User: The target is a thioesterase from Micrococcales, possibly just one domain of it: MAASTFEHRVTTADTAAVLGSGDLPVLATPRLINWFERATFATAQTVVEAPQTTVGTVVRIEHLKASTVGAVITVSCSTPISDGRRLIFHVRALDEDGAEIAVGEMHRRVVDSDRFMARFTEATPRPAD
The starting minibinder is: SEEEEEEVYKLLEKIWDFIFDVEDNGVDTVSLEELESIYKLLREILKKFPKNISIRWTAQMAIDYLIVLLEEKENQ

This is the structural model for those sequences.
Amino acid sequence: MAASTFEHRVTTADTAAVLGSGDLPVLATPRLINWFERATFATAQTVVEAPQTTVGTVVRIEHLKASTVGAVITVSCSTPISDGRRLIFHVRALDEDGAEIAVGEMHRRVVDSDRFMARFTEATPRPAD
Amino acid sequence: SEEEEEEVYKLLEKIWDFIFDVEDNGVDTVSLEELESIYKLLREILKKFPKNISIRWTAQMAIDYLIVLLEEKENQ
């Protein structure tokens, strides 16, 4: 049973060719992960209260099928399993034919917003890659 | 390989468990050497899996968080 479900139409801006993650005009895996993160974040917000929020940690996604521009993708995520401050979501994406184009597991960590952001006022610059 | 990727996902889960444990208990519960070893391991994962975006995403997020803990430890 899905806790959240969202539809997305693949645009040219969503493609690997445009995002730079590949050279084909098909839905980019990083965009699909972004769609999953948006779904899991929306669901996570129903189980936390300010000043808490959640941040993404583990991403484990299998992108099983290419989708061309114009395809409508249905993204869904489960109610999370809570393990302390860790929230574990099962996610899936279906095309219009009901085929699974991606499946996976996403983790988020409950953090205090101000405490989390305060650490970055003294952070050492990290490498670009 | 699929076997290598599975082992790396299990390793990444353990690394995140370690990071959360340090966050909960404070940086004085681990050595600077231990934190630096985890950082180097995450960098090696990024080099070994240049095209697996899920692994790279997970490892990069862990690096970003770990850098904050490293700086806190260095200020002790």
């Amino acid at each position: 049973m899905a806790a959240s479900t969202f539809e997305h139409r693949v645009t040219t801006a969503d493609t690997a060719a445009v995002l730079g993650s590949g050279d084909l005009p098909v839905l980019a895996t990083p965009r699909l992960i972004n769609w999953f993160e948006r779904a899991t974040f929306a669901t996570a917000q129903t189980v936390v209260e300010a000043p808490q929020t959640t941040v993404g940690t583990v991403v484990r996604i299998e992108h099983l099928k290419a989708s061309t521009v114009g395809a409508v993708i249905t993204v869904s995520c489960s109610t999370p399993i809570s393990d302390g401050r860790r929230l574990i979501f099962h996610v899936r994406a279906l095309d219009e034919d009901g085929a699974e184009i991606a499946v996976g597991e996403m983790h988020r960590r409950v953090v205090d917003s101000d405490r989390f952001m305060a650490r970055f006022t003294e952070a050492t610059p990290r490498p670009a890659d | 390989s699929e076997e290598e990727e599975e082992e790396v996902y299990k390793l990444l889960e353990k690394i995140w468990d370690f990071i959360f444990d340090v966050e909960d208990n404070g940086v004085d519960t681990v050595s600077l050497e231990e934190l630096e070893s985890i950082y180097k391991l995450l960098r090696e994962i990024l080099k070994k899996f240049p095209k697996n975006i899920s692994i790279r995403w997970t490892a990069q997020m862990a690096i970003d968080y770990l850098i904050v803990l490293l700086e806190e430890k260095e200020n002790q």

Expert: All structures and outcomes here come from computational prediction, with nothing measured in a lab.

User: Binder Y9, in helix 1, rests against target R60. True or false: Y9H strengthens predicted binding.

Expert: False; predicted binding is essentially unchanged, so the starting design remains the baseline. Histidine also lies against R60, suggesting that a smaller ring can do this job.

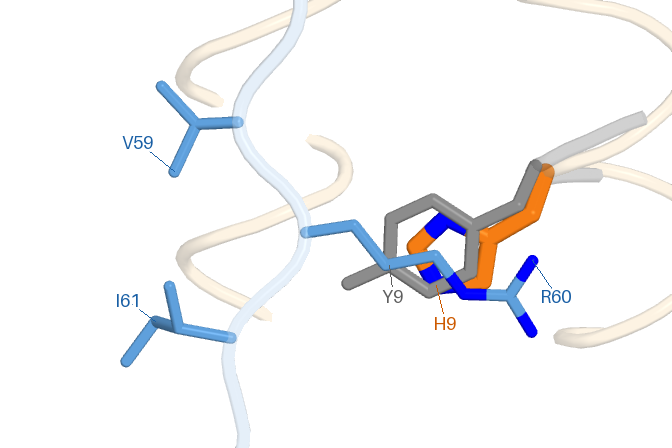
Y9H near target V59, R60 and I61, with the old side chain gray, the new one orange and target residues blue. Only one of the repeated predictions is pictured each time, with dashes for its possible hydrogen bonds; some don't hold up in repeat predictions, and the text doesn't count them.

User: Binder R56, in helix 3, has no lasting contact with the target. Is R56D predicted to bind less well than the baseline?

Expert: No, comparable binding is predicted, and the baseline stays. Aspartate doesn't engage the target either, which probably explains why reversing the charge matters little.

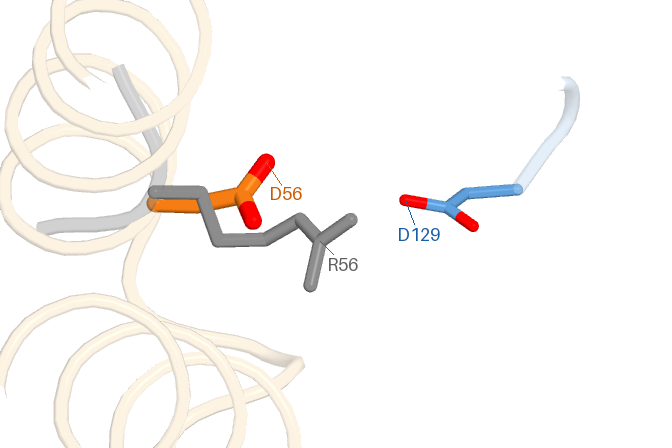
R56D, shown with target D129.

User: Binder E6, in helix 1, forms a salt bridge with target R60. In the model, does E6D tighten or loosen the complex?

Expert: It tightens the modelled complex and joins the baseline. Aspartate keeps the bridge, and binder Y9 gains a hydrogen bond to the backbone of target V59. The shorter acid may let the helix settle better against that strand.

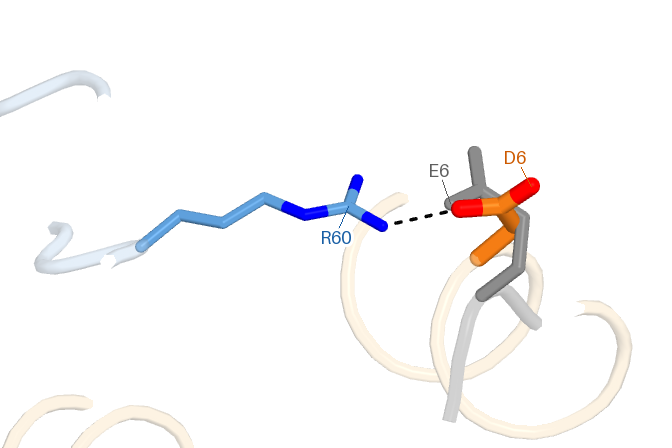
E6D beside target R60.

User: Binder D6 pairs with target R60, Y9 touches target V58 through R60, and D17 pairs with target R86. I'm tempted to drop D6E/Y9G/D17Y. Would I miss a better predicted binder?

Expert: No, drop it; predicted binding falls sharply. The model cannot place this variant reliably, so its contacts are unknown. Undoing E6D, removing a ring and losing an acid could each contribute, and glycine may also destabilize the helix.

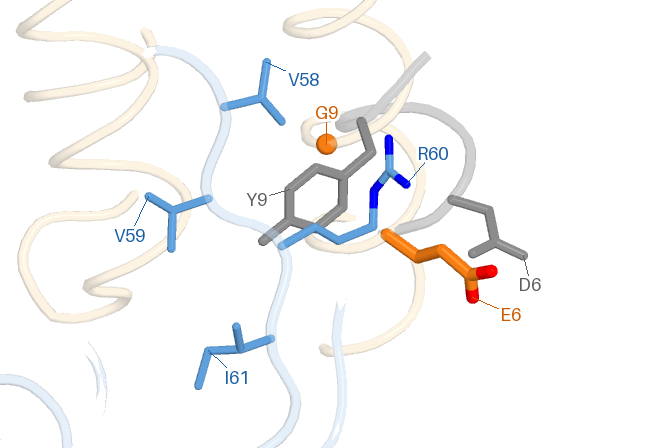
Y9G and D6E near target V58, V59, R60 and I61.

User: Binder M61, in helix 3, only grazes target G56 and T57. True or false: M61K strengthens predicted binding.

Expert: True, predicted binding improves greatly, and M61K enters the baseline. Lysine lies against target G56 and hydrogen-bonds to its backbone. The likely advantage is an amino group on a long chain, able to reach a backbone carbonyl and donate a hydrogen bond that methionine cannot.

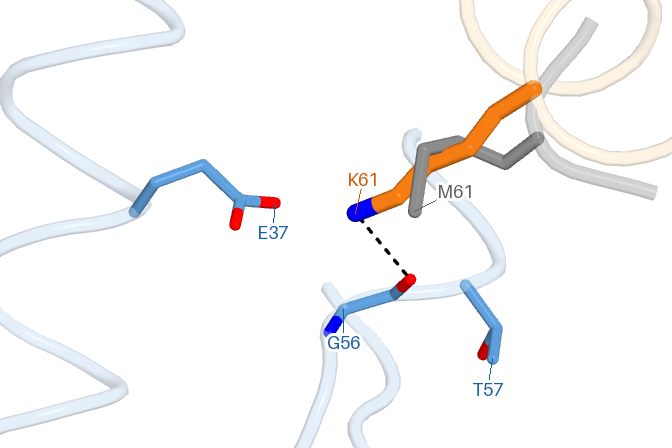
M61K with target E37, G56 and T57.

User: Binder E23, in helix 1, leans on target R119. Is E23F expected to bind less well than the baseline?

Expert: No, similar binding is expected, so the baseline holds. The ring meets target F116, R119 and F120, and the residue's backbone hydrogen-bonds to R119. However, binder D24 loses its salt bridge to target R85, so gains and losses may cancel.

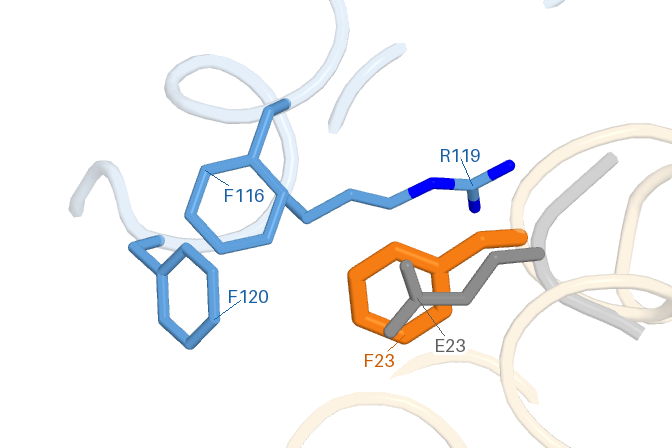
E23F beside target F116, R119 and F120.

User: Binder S54, in helix 3, touches target V59 and R60 and hydrogen-bonds to the I61 backbone. Does S54G tighten or loosen the modelled complex?

Expert: Neither; the modelled complex is about as tight, and S54 stays. Glycine loses the hydrogen bond and just brushes V59. New contacts, from binder I53 to target I33 and binder Y65 to target V55, may compensate.

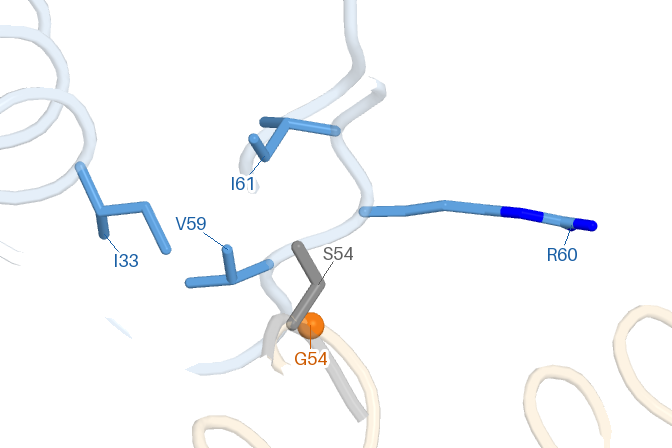
S54G near target I33, V59, R60 and I61.

User: Binder Y9 lies along target V58 through R60, F20 covers target V55, T57, R109 and V111, and K61 bonds to target G56. Would skipping Y9E/F20W/K61T mean missing a better predicted binder?

Expert: No, skip it; predicted binding is much weaker. W20 keeps the same neighbors, but T61 loses the hydrogen bond. E9 gives up the valines and pairs with R60, while binder D6 loses its own bridge there. Threonine may be too short and the acids may compete, though no single mutation can be blamed.

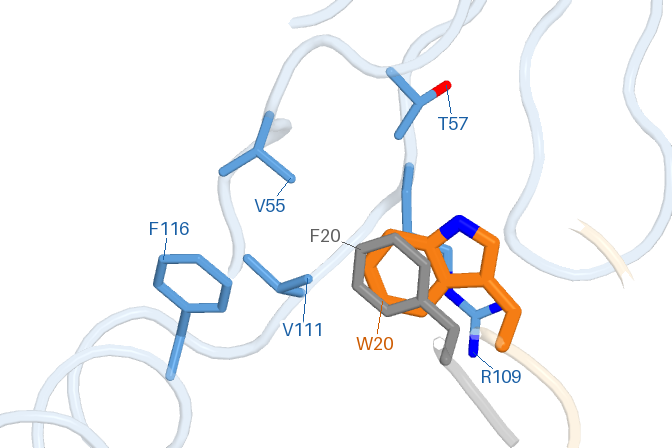
F20W among target V55, T57, R109, V111 and F116.

User: Binder F20 covers that same patch, E23 touches target R119, and W57, in helix 3, contacts target P30, I33 and V59. True or false: F20L/E23F/W57Y strengthens predicted binding.

Expert: True, predicted binding improves, and all three mutations join the baseline. L20 retains target V55 and R109, F23 meets F116, R119 and F120, and Y57 retains I33 and V59. Binder D21 gains salt bridges to target R85 and R109. E23F alone made little difference, so perhaps the smaller side chains let the binder seat differently, but their contributions can't be separated.

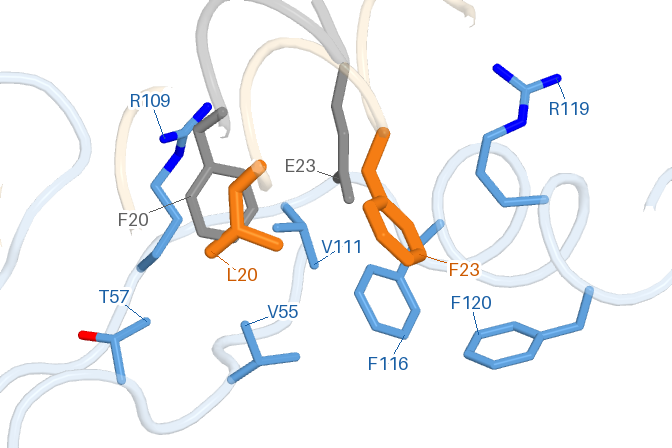
F20L and E23F with target V55, T57, R109, V111, F116, R119 and F120.

User: Binder I53, in helix 3, sits against target T29. Is I53Y expected to weaken binding?

Expert: No, comparable binding is expected, and I53 stays. Tyrosine also reaches target P30 and I33, but the broader contact brings no clear predicted benefit.

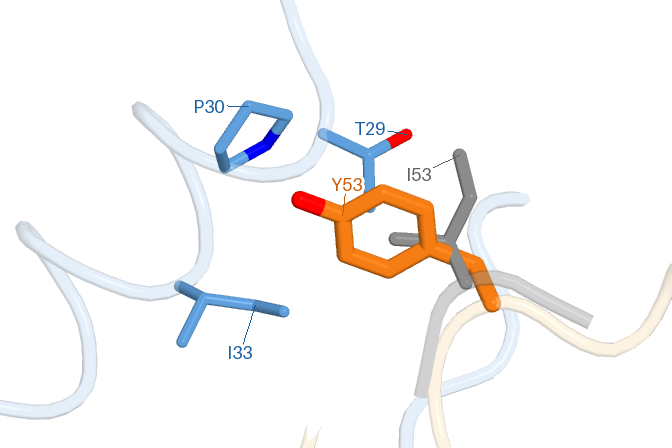
I53Y beside target T29, P30 and I33.

User: Binder Y9 touches target V58 and R60, W16 in helix 1 rests on target T57, and N75 in helix 3 has no regular partner. Does Y9L/W16Q/N75K tighten or loosen the modelled complex?

Expert: It loosens the modelled complex and is set aside. L9 keeps only R60, Q16 touches T57 and hydrogen-bonds to its backbone, and K75 stays free. Binder K61 also loses its bond to target G56. That loss, or the removal of aromatic surface, may outweigh the new bond.

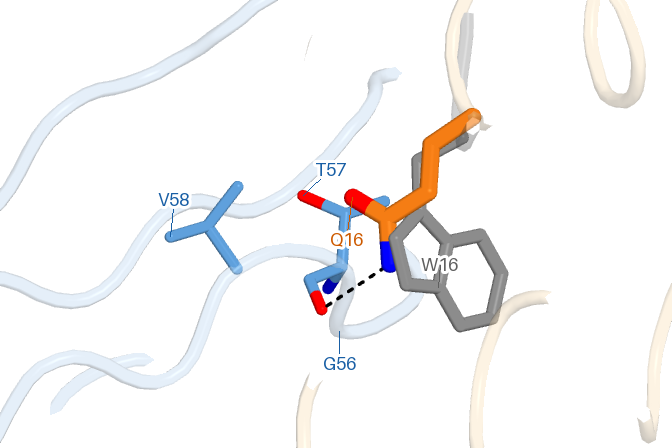
W16Q near target G56, T57 and V58.

User: I'm tempted to leave out N75S, since binder N75 doesn't engage the target. Would I miss a better predicted binder?

Expert: No, it is predicted to bind about the same, so the baseline stands. Serine only skims target E122, probably too peripheral a contact to matter.

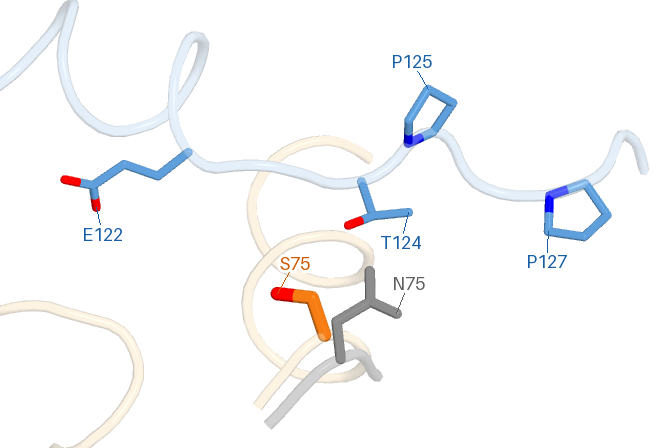
N75S with target E122, T124, P125 and P127.

User: Binder D21, in helix 1, forms salt bridges with target R85 and R109. True or false: D21E strengthens predicted binding.

Expert: False; predicted binding hardly changes, and D21 stays. Glutamate keeps both bridges, presumably because the flexible arginines accommodate either length.

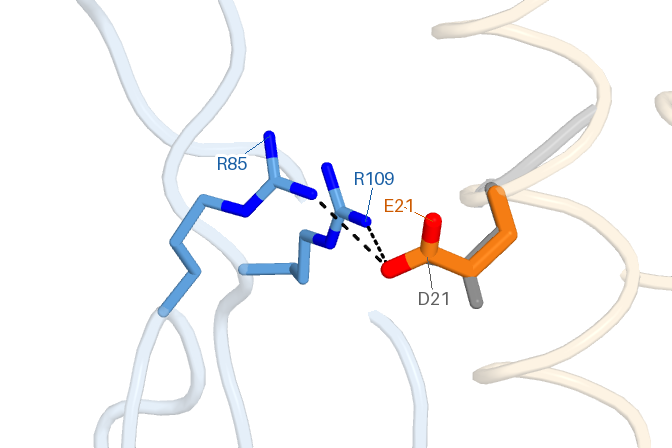
D21E beside target R85 and R109.

User: Binder E71, in helix 3, makes no consistent target contact. Is E71T predicted to bind less well than the baseline?

Expert: No, similar binding is predicted, leaving the baseline as it is. Threonine finds no partner either, so the position seems to contribute little.

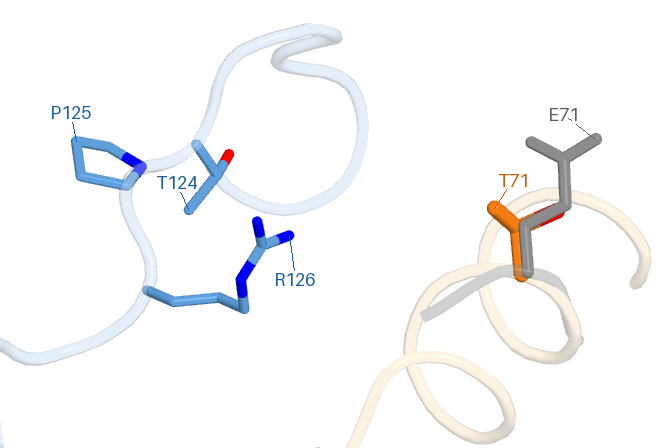
E71T with target T124, P125 and R126.

User: Binder E5, in helix 1, only brushes target R60. In the model, does E5I tighten or loosen the complex?

Expert: Neither; the modelled complex is essentially as tight, and E5 stays. Isoleucine is just as marginal a contact. Binder Y9 regains a hydrogen bond to the target V59 backbone, evidently not enough to help.

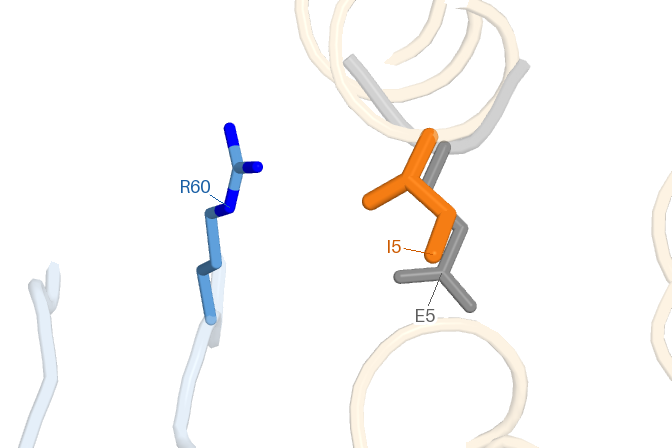
E5I near target R60.

User: Binder D24, in helix 1, forms salt bridges with target R85 and R115. Would dropping D24H mean missing a better predicted binder?

Expert: No, drop it; predicted binding declines steeply, and the model finds no trustworthy arrangement for the complex. Histidine is bulkier and lacks the negative charge, so it probably cannot satisfy this cluster of arginines.

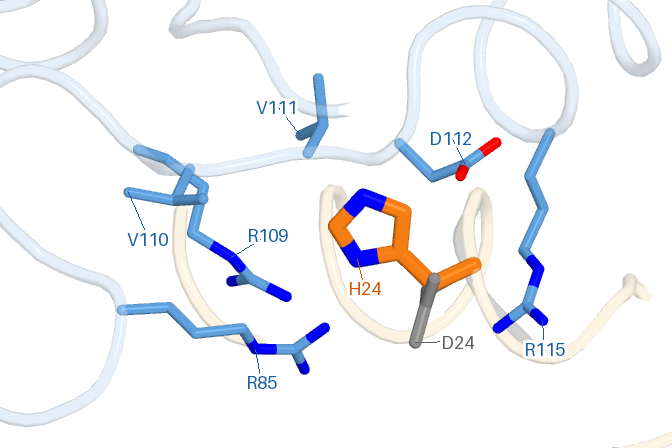
D24H laid onto the earlier design's pose, with target R85, R109, V110, V111, D112 and R115.

User: Binder E13, in helix 1, pairs with target R86 and touches H107, Y57 rests on target I33 and V59, and E74 in helix 3 is unengaged. True or false: E13D/Y57N/E74S strengthens predicted binding.

Expert: False; predicted binding gets weaker, so the baseline is kept. D13 retains the salt bridge but loses H107, N57 scarcely reaches I33 and V59, and S74 stays free. Shortening the side chains at 13 and 57 plausibly loosens the packing, though neither is tested alone.

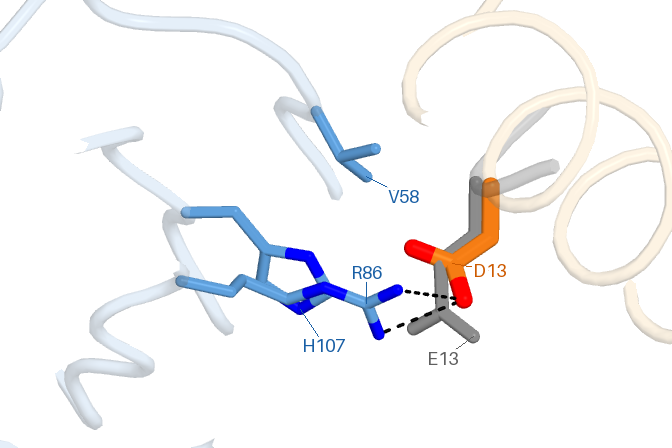
E13D near target V58, R86 and H107.

User: Which design comes out best overall?

Expert: The one carrying E6D/F20L/E23F/W57Y/M61K, which has a confidently modelled interface and is predicted to bind far better than the start: SEEEEDEVYKLLEKIWDFILDVFDNGVDTVSLEELESIYKLLREILKKFPKNISIRYTAQKAIDYLIVLLEEKENQ

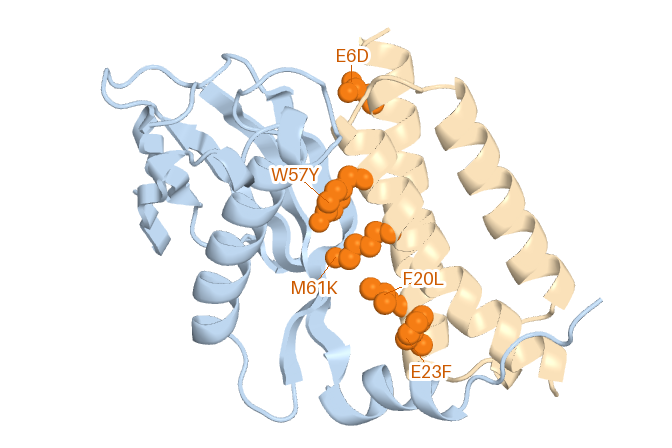
The final complex, with the target pale blue, the binder pale orange and the side chains that differ from the start as orange spheres.

User: What does this target want from a binder?

Expert: The predictions favor acids along binder helix 1, facing the target's arginines: D6 for R60, E13 and D17 for R86, either acid at 21 for R85 and R109, and especially D24 for R85 and R115.

They also favor hydrogen bonds from helix 3 to the target's strand backbone, above all from K61 to G56. Binder T58 bonds to target V59, while the bond from S54 appears dispensable.

Around these, the favored design has rings at 9, 16 and 57 against target T57 through R60 and I33, and leucine at 20 against target V55 and R109. Binder F23, Y65 and V68 cover the target helix bearing F116, R119 and F120. Support for most of these choices comes from contacts or combined mutations, so it is less certain.

The predictions argue against histidine at 24, methionine in place of K61, and combinations that strip rings or shorten side chains at the interface. The substitutions tried alone at peripheral binder positions 5, 56, 71 and 75 offer little, and extra contact, as with I53Y, need not improve predicted binding.